A phenylalanine on a helix, in a site otherwise rich in charged and polar side chains, was the most distinctive residue of this binding surface on the ribonuclease P protein component of Oenococcus oeni.

The target sequence was: MGTKKPFRIKKTSDFQRVFAKHKSFANRYFVVYSDTQPKEVDVSHWRIGLSVSKKIGKAHERVWVKRRISESFNNISLFIPNNLDIVIVARPLVKGQKQKIIQDQLMHVLDLAGILNGKEKN

The starting binder, a nanobody (VHH), was: QVQLVETGGGLVQPGGSLRLSCAASGFTSDYGLSGWARQVPGKGLEWVSYILYDGYPRYQSSVKGRFTISRDNAKSTVYLQMNSLKPEDTAVYYCARFGQDSKRNYGGGGKVYWGQGTQVTVSS

Structure prediction before any mutation:
């Protein structure tokens, strides 16, 4: 189960809910927010929202960044708790960066957030 | 033709040591994320340790100070030295590596590859 379309946060209200938690973790490349899914979201797996602002670049550059983040997240998604909504905010350093660096930095910020495995708190 | 071959698992008494090796072949020149995950009986898959592209190692808190990950780029091999083993370390250990084969030329083609797993059993 990767970051295919059904596992995406699409609604503005869902993004707003996750951002409203005001608990974020950051490195030089990403800011990560997360929230436990509301009961109405009964999908038995995590969801990911990607936030790539116009400040990062042109439309094709933003699509490129979203694709790289999605692929990187899919590679480590086995470690993600199924009951979470996660919003990943791209910072400008991500544009044009090598896939392996994006992969490393995404794993790093998720680790900082305590999301990746047995260090998770209820 | 990508392969990851794990060796070094086995049965050991509590307090003992094992060294796992993961030899990689068929990848392009890039050494991205490499590491180890384990399947503990009755639990899901959890990461144990990884080493980033720049060589910086990370460890799950339960193994920090006891396990050491290292990489020999000339041999395309990643090692996990496991010291002071405990019964709760009993698991199937899987090597994982991010990489690209030469057939994927678009800029987002990399993925994580997994080895077959090697059993580590810590028991009296």
């Amino acid at each position: 189960m990767g970051t295919k379309k059904p596992f995406r946060i699409k609604k503005t209200s869902d993004f707003q809910r996750v951002f409203a938690k005001h608990k974020s973790f950051a490195n030089r490349y990403f800011v990560v927010y997360s929230d436990t899914q509301p009961k109405e979201v009964d999908v038995s797996h995590w969801r990911i929202g990607l936030s790539v602002s116009k400040k990062i670049g042109k439309a094709h550059e933003r699509v490129w960044v979203k694709r790289r983040i999605s692929e990187s997240f899919n590679n480590i998604s086995l470690f993600i708790p199924n009951n979470l909504d996660i919003v990943i905010v791209a910072r400008p350093l991500v544009k044009g960066q090598k896939q392996k660096i994006i992969q490393d930095q995404l794993m790093h910020v998720l680790d900082l957030a305590g999301i990746l495995n047995g260090k998770e708190k209820n | 033709q990508v392969q990851l071959v794990e060796t070094g698992g086995g049965l050991v008494q509590p307090g003992g040591s094992l060294r796992l090796s993961c030899a990689a072949s068929g990848f392009t020149s890039d050494y991205g994320l490499s590491g180890w995950a384990r399947q503990v009986p009755g639990k899901g898959l959890e990461w144990v340790s990884y080493i980033l592209y720049d060589g910086y190692p990370r460890y799950q808190s339960s193994v920090k100070g006891r396990f050491t990950i290292s990489r020999d780029n000339a041999k395309s091999t990643v090692y996990l030295q496991m010291n002071s083993l405990k019964p709760e370390d009993t698991a199937v250990y899987y090597c994982a590596r991010f990489g690209q084969d030469s057939k994927r030329n678009y800029g987002g083609g990399g993925k994580v590859y997994w080895g077959q797993g090697t059993q580590v059993t810590v028991s009296s």

Each step tested one replacement against the current lead, the best design up to that point. All structures and effects on binding came from calculation rather than experiment. Residues are numbered sequentially along each chain, not by an antibody scheme.

The first step, F98→L in CDR3, was predicted to weaken binding. Neither the starting design nor the variant settled into a reliable position on the target, so no contact could explain the cost of trading the aromatic ring for leucine. The starting design remained the current lead.

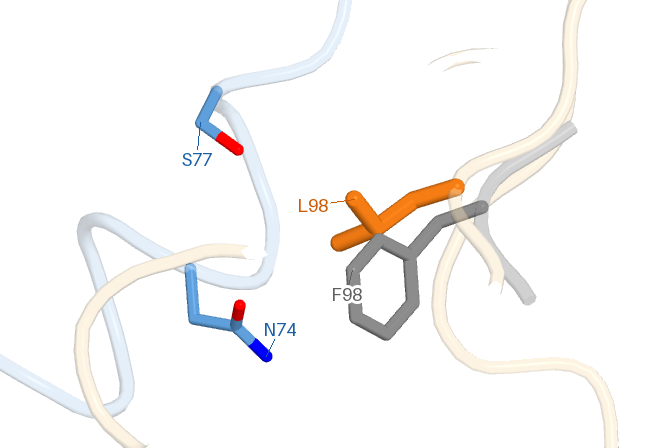
F98→L in overlay near target N74 and S77, with the old side chain gray, the new one orange and target residues blue. The close-ups each come from a single predicted structure, whose polar contacts are dashed; the text follows the consensus of the predictions, so the two can differ.

In CDR1, G32→Q underperformed in silico. Glutamine adds bulk and restricts a backbone that glycine leaves flexible, but with the docking uncertain before and after, the cause stayed open. G32 was kept.

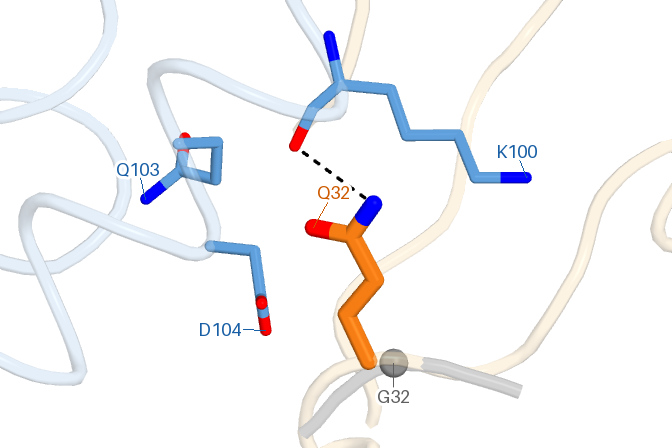
G32→Q in overlay, with target K100, Q103 and D104.

D30→Y, also in CDR1, left predicted affinity about the same. The tyrosine found no consistent partner on the target, and the aspartate had no dependable contacts to compare with. The replacement was not carried forward.

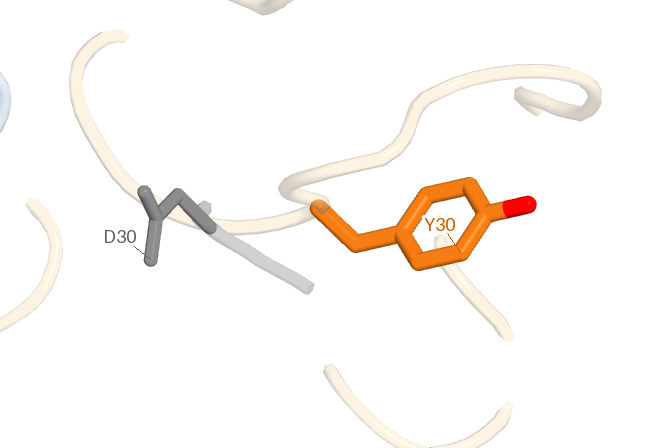
D30→Y in overlay, with no target residue close enough to draw.

G109→S in CDR3 gave a better predicted binder. Where the glycine version could not be placed with confidence, the serine hydrogen-bonded to target R68 and E71. A small hydroxyl that can both donate and accept suits such a pair of opposite charges, and it plausibly helped anchor the loop against the helix. This variant became the current lead.

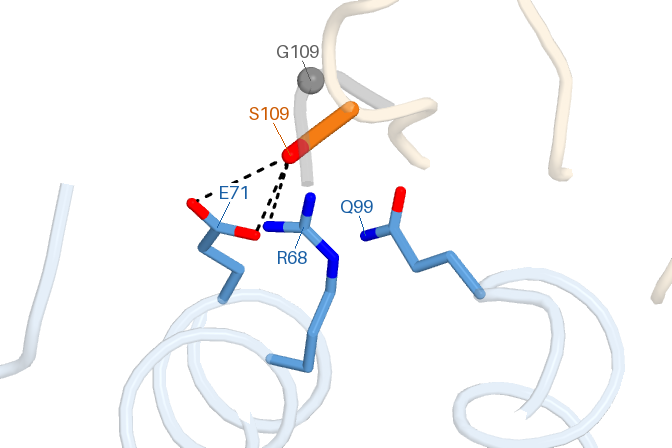
G109→S, with target R68, E71 and Q99.

With Y31→N in CDR1, predicted affinity was far lower. The tyrosine had only grazed target K100, yet the asparagine variant had no well-defined binding mode. So slight a contact hardly explained the loss; the ring may instead have supported the shape of the loop.

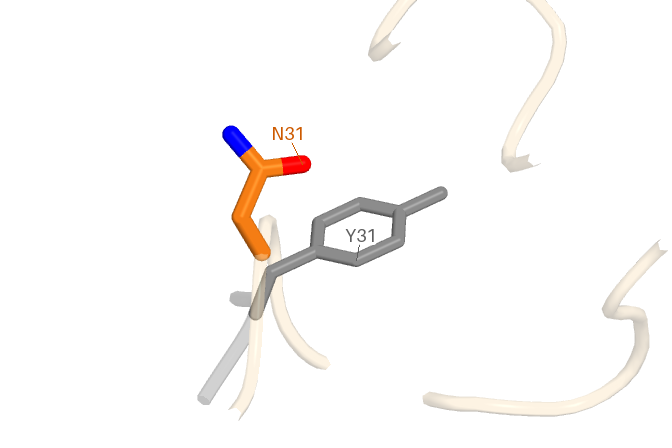
Y31→N in overlay, with no target residue close enough to draw.

The predicted effect of K111→R in CDR3 was negative. Both side chains merely brushed target N75, and the visible change lay elsewhere: binder Y53 lost its hydrogen bond to target K100 and came to rest against D104. The bulkier charged group may have shifted the fit, and the lysine stayed.

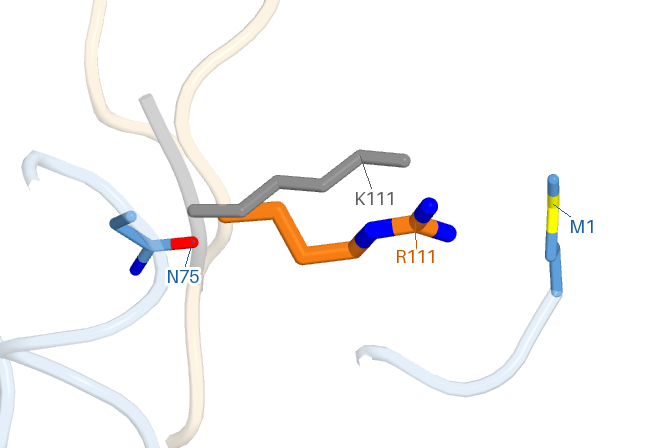
K111→R, with target M1 and N75.

D54→S in CDR2 underperformed badly in silico. The aspartate had made only marginal contact with target D104, itself an acid, and with serine the docking became uncertain. That contact did not account for the result, though a role in holding the CDR2 turn was possible.

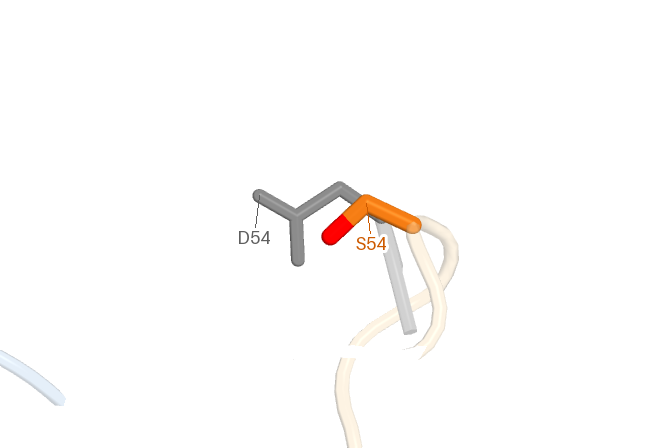
D54→S in overlay, with no target residue close enough to draw.

Y50→L in CDR2 was predicted to weaken binding greatly. The tyrosine had lain against target M107 and D111 and hydrogen-bonded to D111, whereas the leucine variant could not be reliably placed. Leucine is hydrophobic but has neither ring nor hydroxyl, so it probably could not serve both the methionine and the carboxylate.

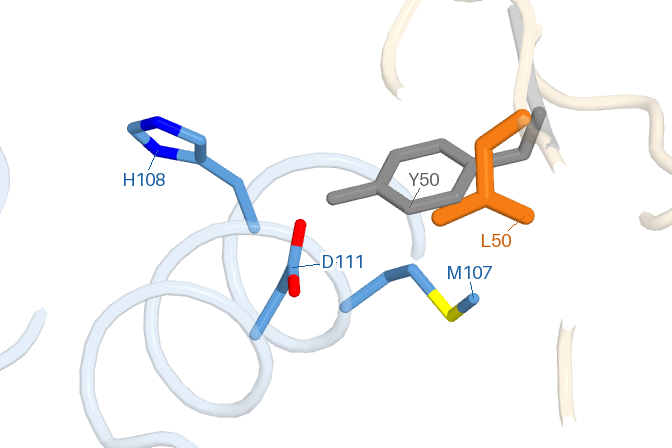
Y50→L in overlay, with target M107, H108 and D111.

Further along CDR2, Y53→N made a much poorer predicted binder. Y53 had packed against target K100 and I101, with a hydrogen bond to K100 and a backbone hydrogen bond to D104. No convincing arrangement survived with asparagine, which was likely too short and polar to cover the isoleucine and the lysine's carbon chain.

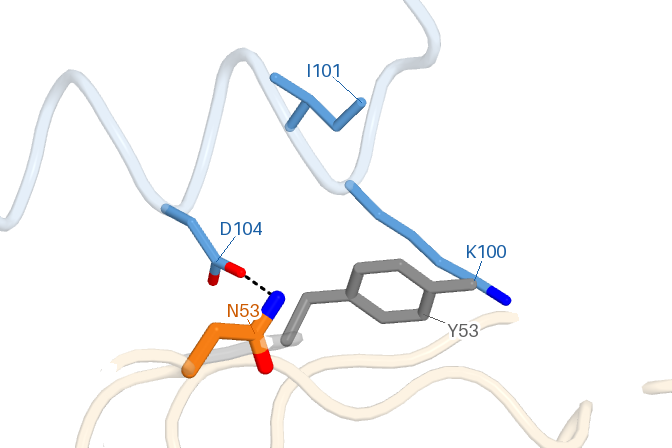
Y53→N, with target K100, I101 and D104.

Back in CDR1, D30→V had a strongly negative predicted effect. In the current lead, the aspartate rested on target K100 and formed a salt bridge with it; valine cannot make that pair, and its complex was poorly defined. Losing the charge to tyrosine had perhaps made no difference earlier because the starting design had no settled interface to disturb.

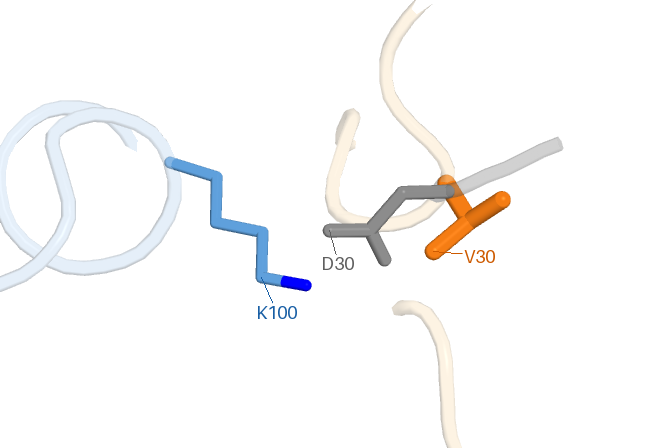
D30→V in overlay, with target K100.

Y53→R in CDR2 lowered predicted affinity. Arginine kept the contact with target I101 and the backbone hydrogen bond to D104, and also packed against D104, while binder G110 gained a backbone hydrogen bond to target N75. However, it put a positive charge beside target K100, where tyrosine had made a hydrogen bond. Its length probably preserved more than asparagine had, with repulsion a likely reason it still trailed tyrosine.

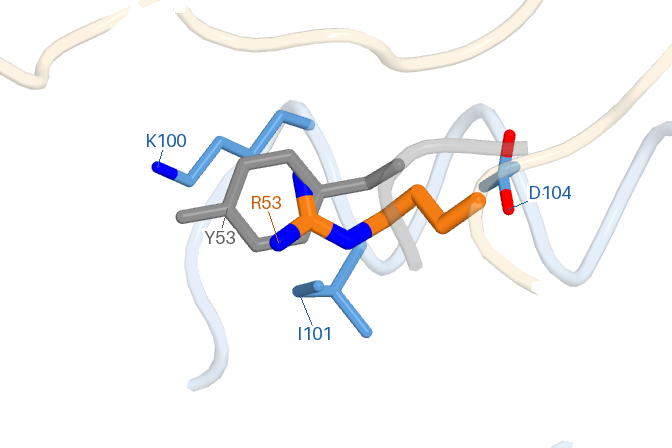
Y53→R, with target K100, I101 and D104.

The CDR2 replacement Y50→V underperformed by a wide margin in silico. No dependable binding mode remained in place of the tyrosine's packing on target M107 and D111 and its hydrogen bond to D111. Together with leucine, valine suggested that hydrophobicity alone was not enough here.

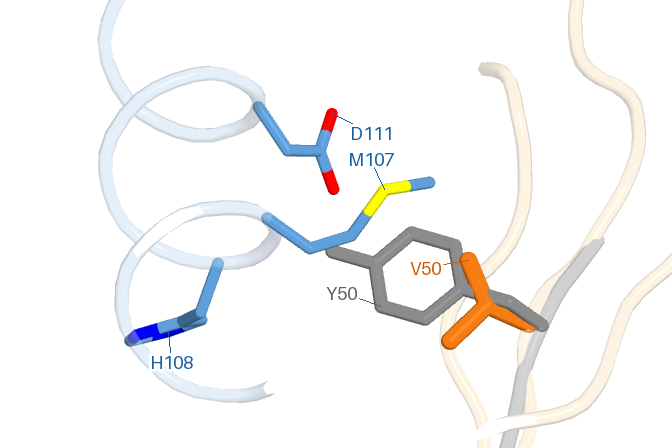
Y50→V in overlay, with target M107, H108 and D111.

F98→T in CDR3 was predicted to weaken binding sharply. The ring had lain across target Q99, K100 and Q103, and with threonine the binder's position became doubtful. These long polar side chains offer carbon-rich stems for packing, which a small residue presumably could not span.

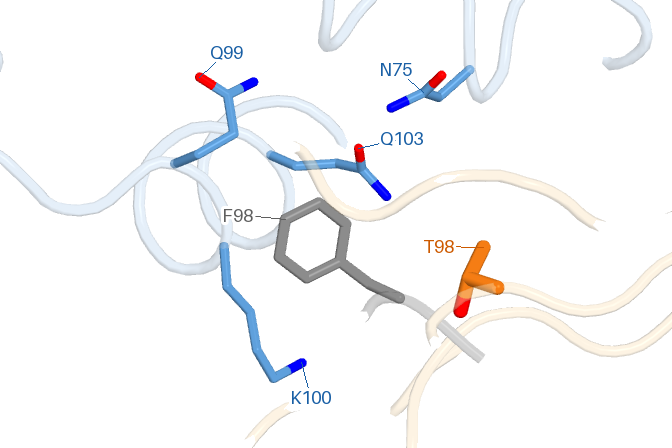
F98→T, with target N75, Q99, K100 and Q103.

P57→T in CDR2 outperformed the current lead in silico. Neither residue made a lasting contact with the target, but the neighbouring binder Y56 now packed against target H108, and binder G110 gained a backbone hydrogen bond to target N75. Releasing the proline's constraint may have let the loop seat itself better. T57 joined S109 in the current lead.

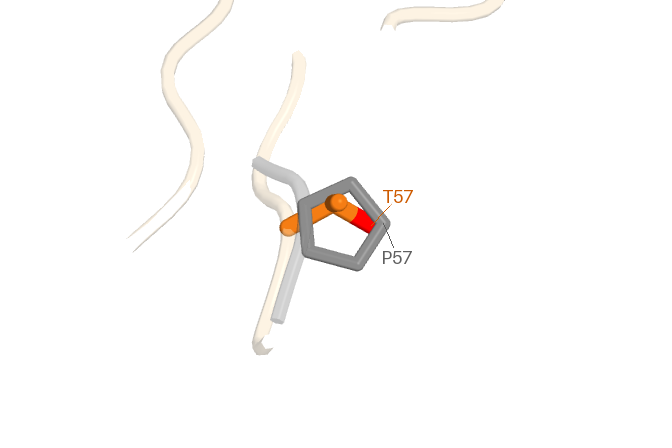
P57→T, with no target residue close enough to draw.

Tried again on this background, F98→T gave a far poorer predicted binder. The CDR3 phenylalanine had still covered target Q99, K100 and Q103, and the threonine variant again lacked a clear placement. The change in CDR2 evidently had not made the ring dispensable.

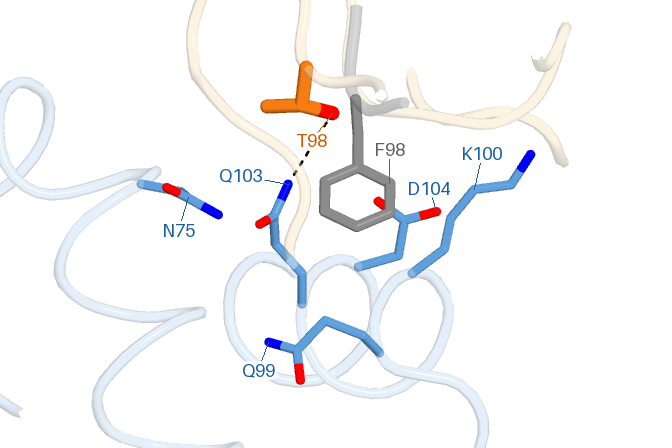
F98→T, with target N75, Q99, K100, Q103 and D104.

Predicted affinity after L52→K in CDR2 was much lower. Leucine had sat against target D104, and although lysine might in principle pair with that acid, no trustworthy complex emerged. Burying a charge where a compact hydrophobic side chain had fitted may have cost more than any attraction returned.

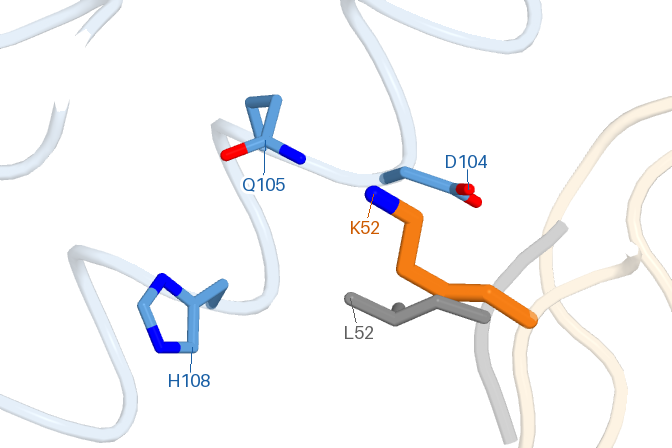
L52→K in overlay, with target D104, Q105 and H108.

V112→L in CDR3 was predicted to strengthen binding. Both residues packed against target N75, so no new partner explained the gain; the longer leucine may simply have filled the space more snugly. The replacement was kept.

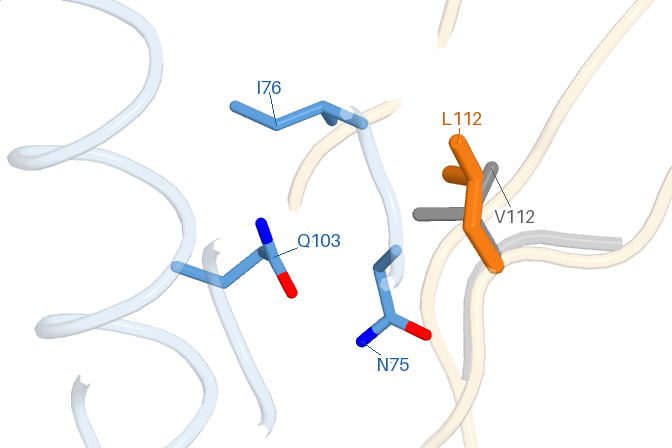
V112→L, with target N75, I76 and Q103.

The best design of the series combined P57→T, G109→S and V112→L. It was a far better predicted binder than the start, with a confidently modelled interface.

Its sequence was: QVQLVETGGGLVQPGGSLRLSCAASGFTSDYGLSGWARQVPGKGLEWVSYILYDGYTRYQSSVKGRFTISRDNAKSTVYLQMNSLKPEDTAVYYCARFGQDSKRNYGGSGKLYWGQGTQVTVSS

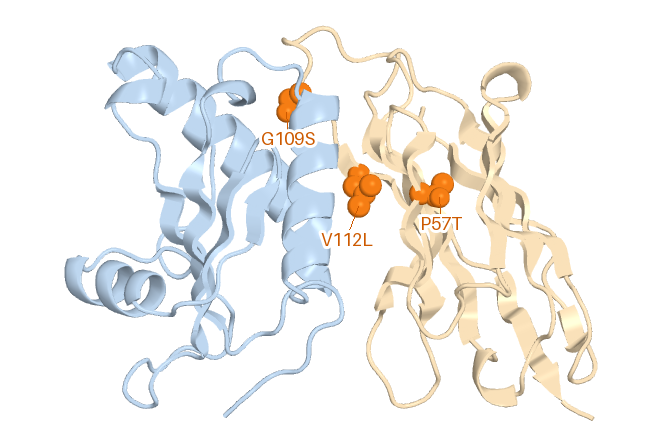
The final complex, with the target pale blue, the binder pale orange and side chains that differ from the start as orange spheres.

The predictions favored a binder that laid aromatic rings along the target's helical stretch from Q99 to D111 and matched its charges. Binder F98 covered target Q99, K100 and Q103, Y53 covered K100 and I101, Y56 met H108, and Y50 met M107 while hydrogen-bonding to D111. Salt bridges flanked this row, from binder D30 to target K100 and from binder R58 to target D111. In the middle, target D104 took packing from binder L52 and backbone hydrogen bonds from L33 and Y53. The target's phenylalanine, F79, sat against the hydrophobic framework residues A37, L45, W47 and W114, although no step tested those positions, or Y56 and R58.

Around that core, the predictions preferred leucine over valine at binder position 112, threonine over proline at 57, and serine over glycine at 109, though the serine's hydrogen bonds to target R68 and E71 were no longer among the final contacts. They disfavored shrinking the binder's aromatics at 50, 53 and 98, removing the acid facing target K100 or placing a positive charge beside that lysine, and putting lysine at binder position 52. They also favored keeping binder Y31, D54 and K111, where scant contact with the target did not mean a residue could be freely replaced.